# Fitting a minibinder to a histidine phosphatase family protein

A binder must repay the cost of stripping water from a protein surface, covering nonpolar groups while finding partners for the polar ones it buries. The site here, on a histidine phosphatase family protein from Actinomycetes, presents both kinds across strands, helices and loops.

Target sequence: GGESFDACARRARSARDRLLAAYPGQTVLVVTHVTPIKLMVRGVLQAPMSSMFRMELSSASITEIHWYADGLASLKSFNLQPS

Starting minibinder, 94 residues: MKIIIAPNPPNDPNKTKEDLKKALELLKSSKGGSKNFSKPKGGKLRVAYLDSEDLEIFDEDESDDDEEKELIKLIMELSKKIKEKLKKAKKKKN

All structures and binding outcomes here are computed, not measured. Each design makes substitutions in the best binder so far, called the reference. Initially this is the starting minibinder, which has no reliable modelled placement on the target.

## The first strand and its neighbours

Is a design with methionine 1 to arginine, isoleucine 4 to alanine and isoleucine 5 to tyrosine predicted to bind better? No, it is comparable, and the reference stays. In this first strand, Arg1 meets the target's Leu20, Tyr5 lies against its Val30, Ile37, Ile65 and Trp67, and all three form backbone hydrogen bonds. The contacts leave the tie unexplained.

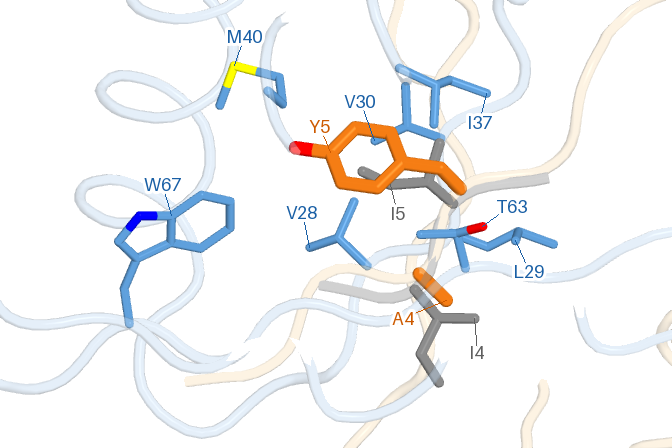
Isoleucine 5 to tyrosine and isoleucine 4 to alanine near the target's Val28, Val30, Ile37 and Trp67, with old side chains gray, new ones orange and target residues blue. Throughout, dashed lines are the polar contacts of just the one model drawn; the text counts only contacts that most of the models share.

Do isoleucine 4 to proline, glycine 32 to phenylalanine in the first helix and serine 38 to aspartate in a loop make the binder less effective? Yes, predicted binding falls, and placement remains uncertain. Proline lacks a backbone NH, which could hinder strand pairing.

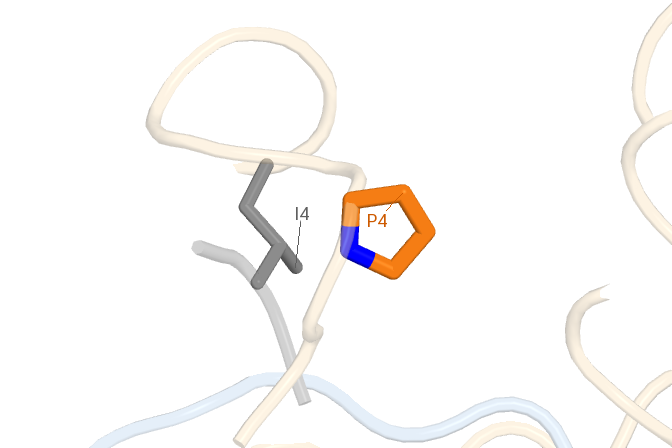
Isoleucine 4 to proline, with the old binder overlaid on the new pose and no target residue close enough to draw.

Does a design with alanine 23 to glycine, leucine 26 to lysine and arginine 46 to glutamate outperform the reference? No, it is predicted to underperform, without a dependable pose. Glycine may loosen the first helix, which carries positions 23 and 26.

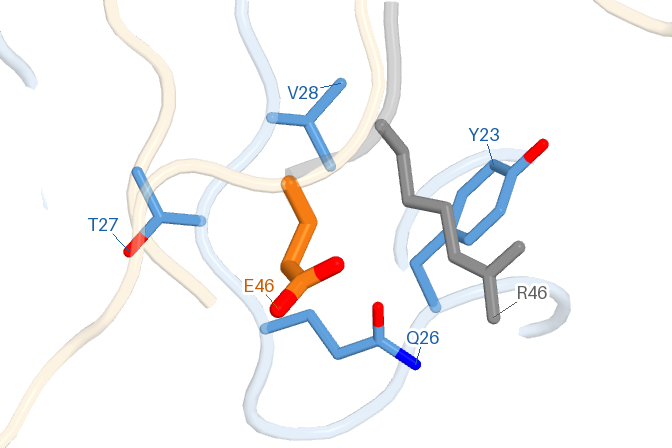
Arginine 46 to glutamate near the target's Tyr23, Gln26, Thr27 and Val28.

## The second and third strands and their surroundings

What is the effect of leucine 20 to methionine and leucine 27 to methionine in the first helix, with alanine 48 to leucine in the second strand? Unfavourable: predicted binding suffers. No trustworthy contacts are available to explain why.

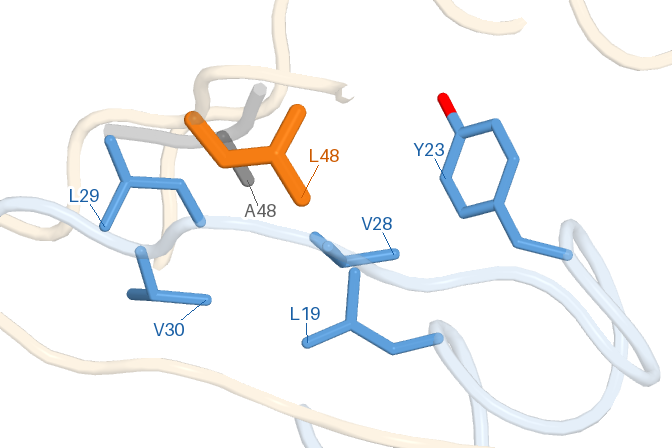
Alanine 48 to leucine near the target's Leu19, Tyr23 and Val28.

Do leucine 26 to alanine, phenylalanine 37 to tyrosine in a loop and aspartate 59 to asparagine in the third strand reduce binding? No, predicted binding holds, and the reference stays. With both poses uncertain, this says little about these positions.

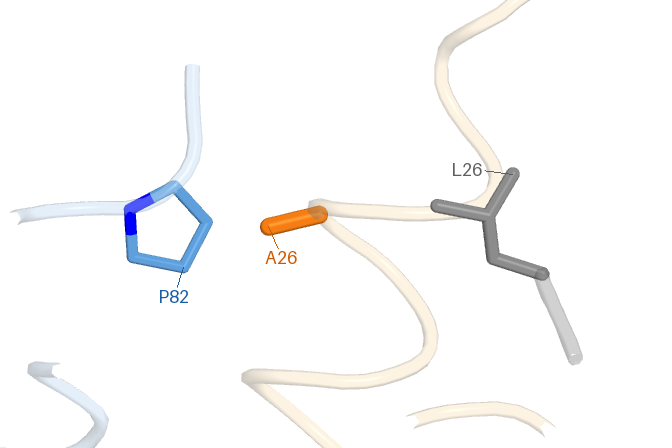
Leucine 26 to alanine near the target's Pro82, with the old binder overlaid on the new pose.

Do isoleucine 5 to valine and, in the third strand, leucine 55 to phenylalanine improve binding? No, predicted binding declines. Both preserve nonpolar character while changing shape, but the unsettled pose offers no explanation.

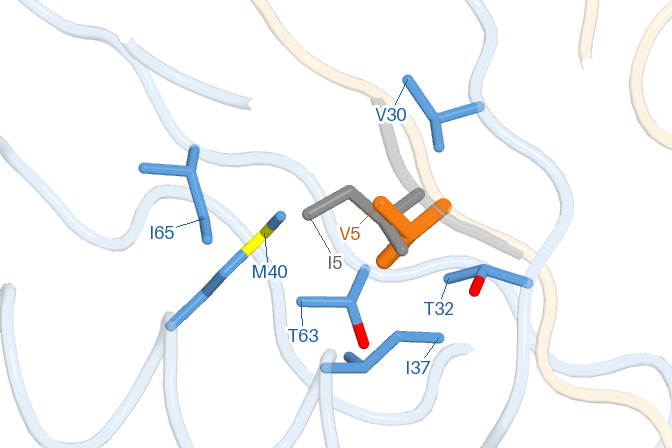
Isoleucine 5 to valine near the target's Val30, Ile37, Met40 and Ile65.

Is a second strand with leucine 45 to tyrosine, alanine 48 to phenylalanine and aspartate 51 to glutamate predicted to bind better? No, worse, and again without reliable placement. All three add bulk, which may be hard to accommodate.

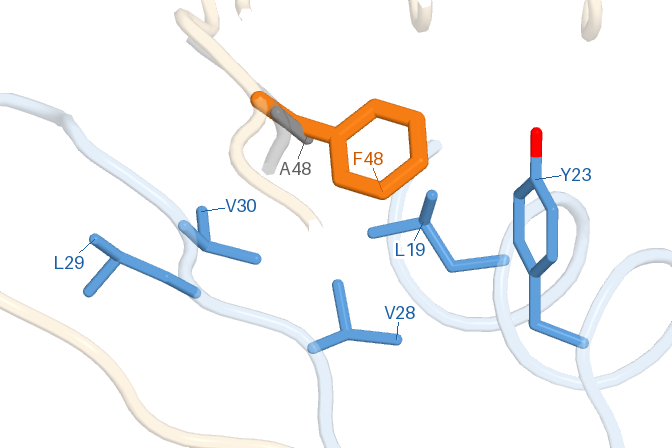
Alanine 48 to phenylalanine near the target's Leu19, Tyr23 and Val28.

Do arginine 46 to methionine and, in the third strand, isoleucine 57 to arginine make the binder less effective? Yes, in the prediction, and the pose stays doubtful. One removes a charge and the other adds one, and their effects cannot be separated.

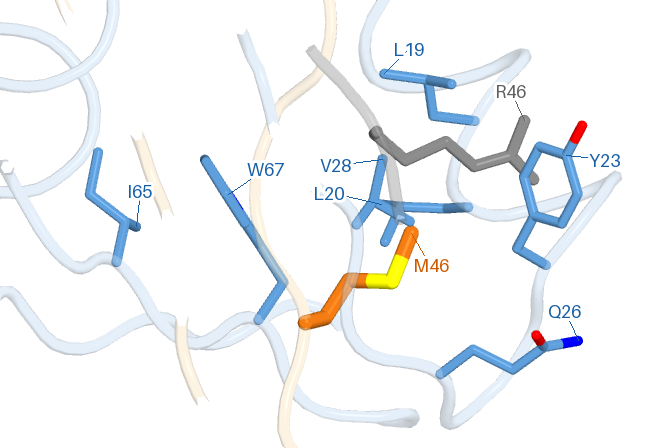
Arginine 46 to methionine near the target's Tyr23, Gln26 and Val28, with the old binder overlaid on the new pose.

Does a design with lysine 15 to threonine in the first helix, serine 34 to arginine in a loop and alanine 48 to tryptophan outperform the reference? No, it is predicted to underperform, with no secure pose. Every enlargement of position 48 has accompanied a decline, suggesting limited room, though none is tested alone.

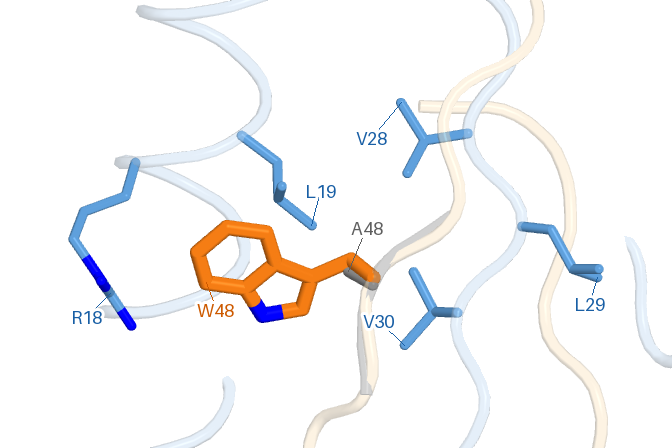
Alanine 48 to tryptophan near the target's Arg18, Leu19 and Val28.

## Around the target's His33

What is the effect of proline 7 to leucine, proline 9 to aspartate and arginine 46 to isoleucine? Favourable: predicted binding improves, and this becomes the reference. A credible pose appears, with Leu7 in the first strand against the target's His33, while Asp9 in the following loop has no steady partner. Ile46 contacts the target's Tyr23, Gln26 and Val28, and its backbone bonds to Leu29. Restoring an NH at position 7 and placing a strand-favouring, beta-branched residue at 46 may both aid pairing.

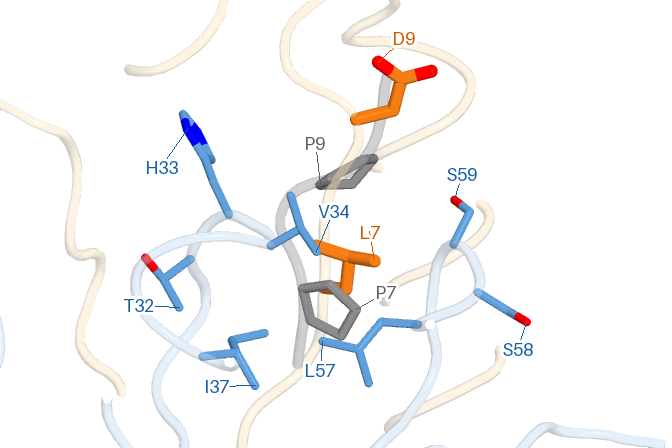
Proline 7 to leucine and proline 9 to aspartate near the target's His33, Val34, Ile37 and Ser59.

Do leucine 7 to alanine and, in the first helix, leucine 24 to alanine reduce binding? Yes, predicted binding drops and the pose becomes unreliable. Leu7 touches the target's His33 in the reference, whereas Leu24 has no steady contact. This suggests Leu7's bulk matters, although Leu24 may support the fold.

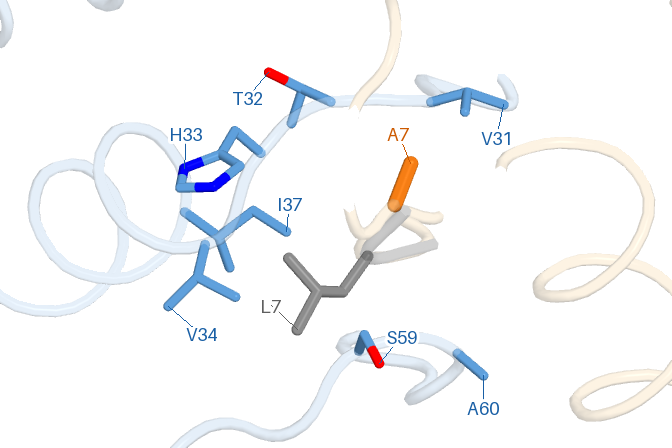
Leucine 7 to alanine near the target's His33, Val34 and Ile37.

## The first helix and adjoining contacts

Do leucine 26 to isoleucine and aspartate 59 to glutamate improve binding? Yes, predicted binding improves, and both are carried forward. Ile26 retains contact with the target's Ile62 and Leu80 and adds Gln81 and Pro82, while Glu59 preserves a hydrogen bond to its Tyr23. Binder Ile4 and Phe37 gain contacts with the target's Ile62 and Val28, respectively. Broader packing may outweigh a lost salt bridge between binder Asp54 and target Arg18.

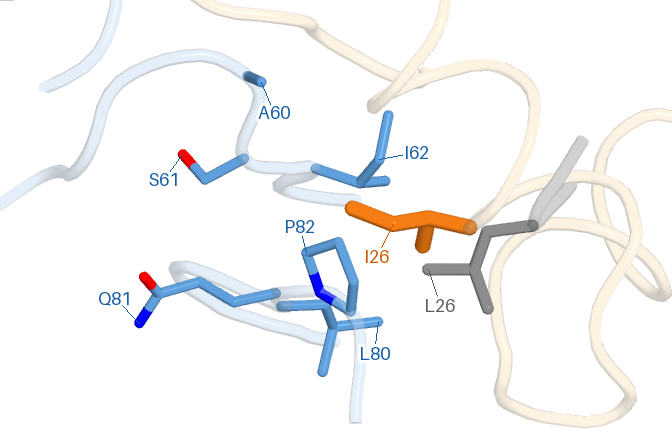
Leucine 26 to isoleucine near the target's Ile62, Leu80, Gln81 and Pro82.

Is a design with alanine 23 to glutamate, asparagine 36 to arginine and phenylalanine 37 to tyrosine predicted to bind better? No, far worse, with no dependable pose. In the reference, Ala23 grazes the target's Ala60 and Ile62, Asn36 hydrogen-bonds to its Thr27 and Glu64, and Phe37 covers its Thr27 through Leu29. Burying glutamate beside nonpolar residues could be costly, as could disturbing the loop.

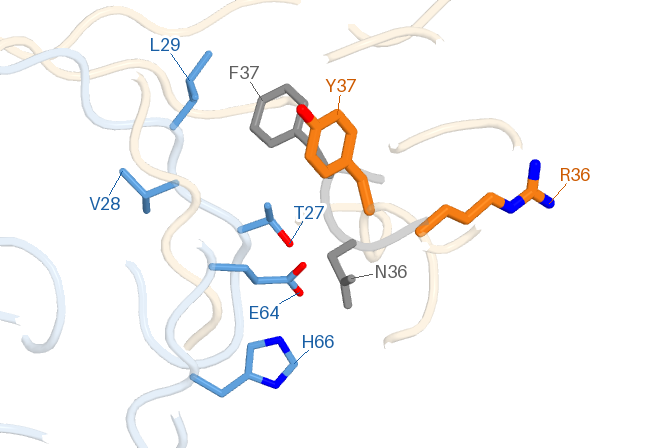
Phenylalanine 37 to tyrosine and asparagine 36 to arginine near the target's Thr27, Val28, Leu29 and Glu64.

Do isoleucine 3 to alanine, alanine 6 to phenylalanine and aspartate 19 to asparagine make the binder less effective? No, it is predicted to be more effective and becomes the reference. In the first strand, Ala3 gives up the target's Val30 but keeps its backbone bond to Ile65, while Phe6 keeps its backbone bonds and adds packing against the target's Val31 and Ala60. In the helix, Asn19 gains a hydrogen bond to the target's Ala60 backbone and contact with Pro82. Its amide can donate a bond where aspartate's carboxylate cannot. These gains plausibly outweigh packing lost elsewhere.

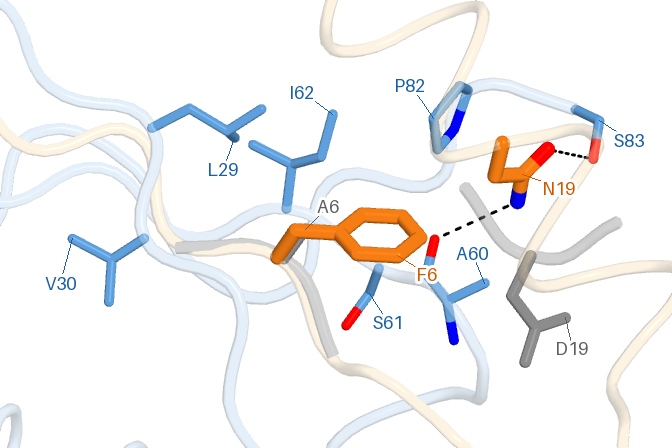
Alanine 6 to phenylalanine and aspartate 19 to asparagine near the target's Leu29, Ala60, Ile62 and Pro82.

Does a design with lysine 15 to leucine and lysine 31 to alanine outperform the reference? No, it is predicted to underperform badly. Leu15 loses lysine's contacts with the target's Ser59 and Ala60, while position 31 has no steady partner either way. Binder Asn19 also loses its hold on target Ala60, and binder Phe6 leaves target Val31. Lysine's long side chain may help seat the helix.

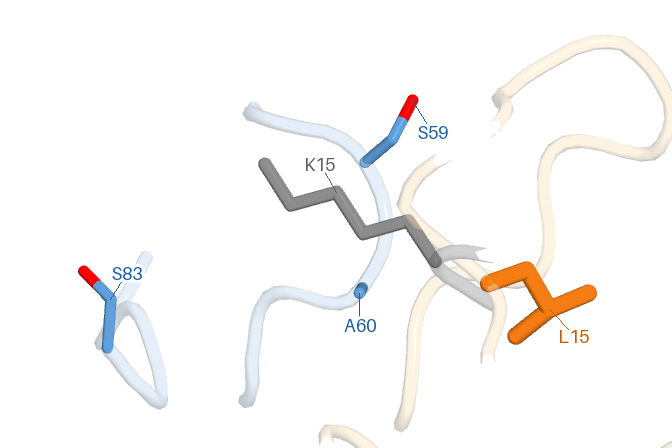
Lysine 15 to leucine near the target's Ser59, Ala60 and Ser83.

## The loops and the interface rim

What is the effect of lysine 35 to proline in a loop and lysine 90 to alanine in the second helix? Neutral: predicted binding is essentially unaltered, and the reference stays. Neither position steadily touches the target before or after.

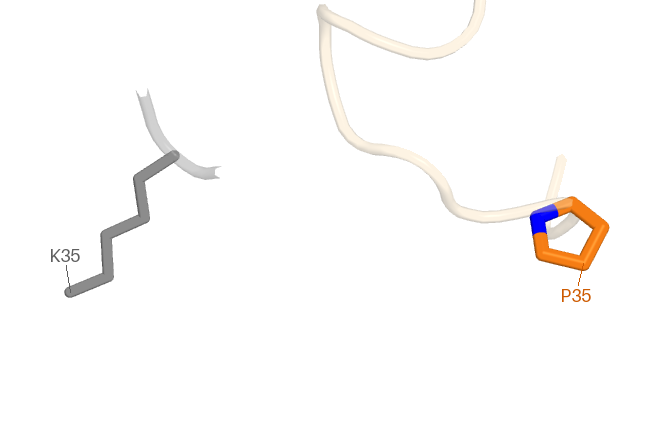
Lysine 35 to proline, with the old binder overlaid on the new pose and no target residue close enough to draw.

Do leucine 27 to phenylalanine, serine 30 to alanine and valine 47 to isoleucine reduce binding? Yes, predicted binding is reduced. In the helix, Phe27 adds the target's Val28 to an existing Thr27 contact, and Ala30 newly brushes that threonine. In the second strand, Ile47 only grazes the target's Leu29 and Val31, where valine rests firmly on Leu29. The larger side chains may fit less snugly.

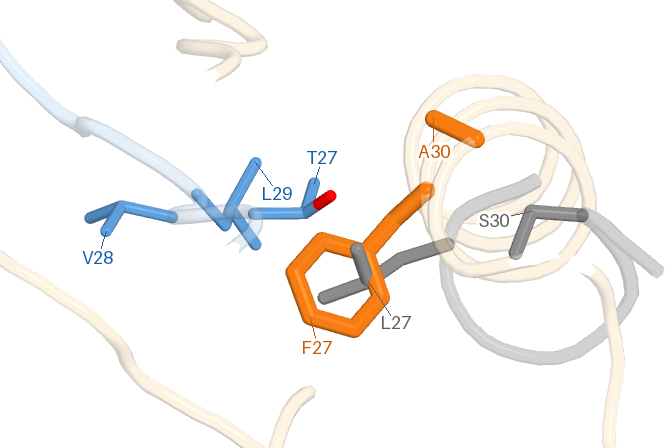
Leucine 27 to phenylalanine and serine 30 to alanine near the target's Thr27, Val28 and Leu29.

Do lysine 35 to proline and serine 52 to aspartate improve binding? No, predicted binding is on a par, and neither is kept. Position 35 still has no steady partner. Loop residue 52 retains its backbone hydrogen bond to the target's Arg11, and the new charge forms no salt bridge.

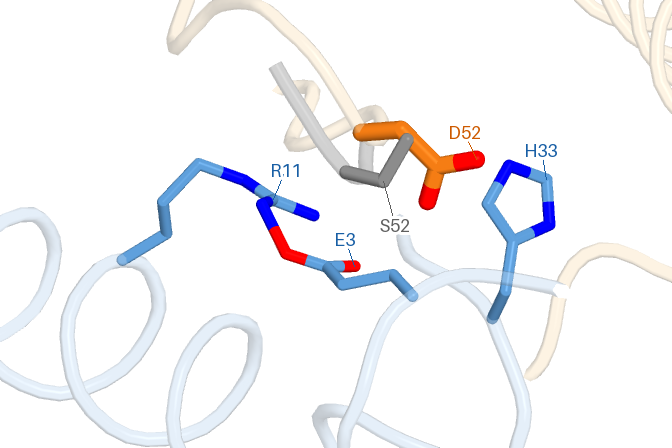
Serine 52 to aspartate near the target's Glu3, Arg11 and His33.

## What the target favours

The best design carries Ala3, Phe6, Leu7, Asp9, Asn19, Ile26, Ile46 and Glu59. It has a confidently modelled interface and is predicted to bind far better than the start.

Final sequence: MKAIIFLNDPNDPNKTKENLKKALEILKSSKGGSKNFSKPKGGKLIVAYLDSEDLEIFEEDESDDDEEKELIKLIMELSKKIKEKLKKAKKKKN

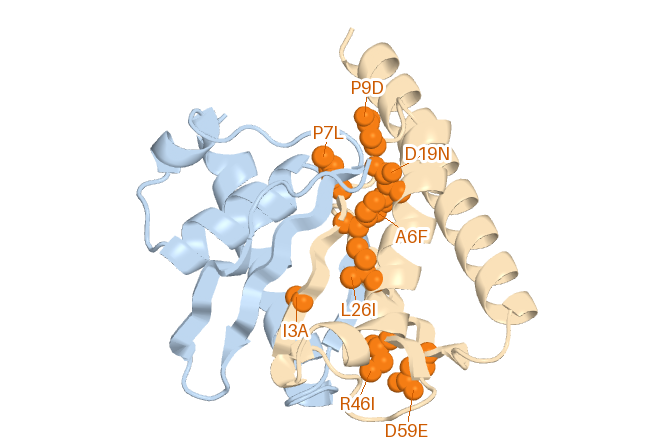
The final complex, with the target pale blue, the binder pale orange and side chains that differ from the start as orange spheres.

The predictions favour strand pairing. Binder residues 1 to 8 form backbone hydrogen bonds with the target's Gln26 to Thr32 and Ala60 to Trp67 stretches, while binder residues 46, 48 and 50 bond to its Leu29 and Val31.

Nonpolar side chains cover this framework: Ile5 and Leu7 reach the target's Ile37, aromatic Phe6 meets its Val31 and Ala60, branched Ile46 meets its Tyr23 and Val28, and compact Val47 meets its Leu29. Around them, the models favour a long lysine at binder position 15, a hydrogen-bond donor at 19 for the target's Ala60, and an acceptor at 59 for its Tyr23.

Because substitutions come in groups, individual preferences remain inferences. The predictions argue against proline at binder positions 4 and 7, shrinking Leu7, replacing Lys15 with leucine, putting a charge at 23, and adding bulk at 27, 47 or 48.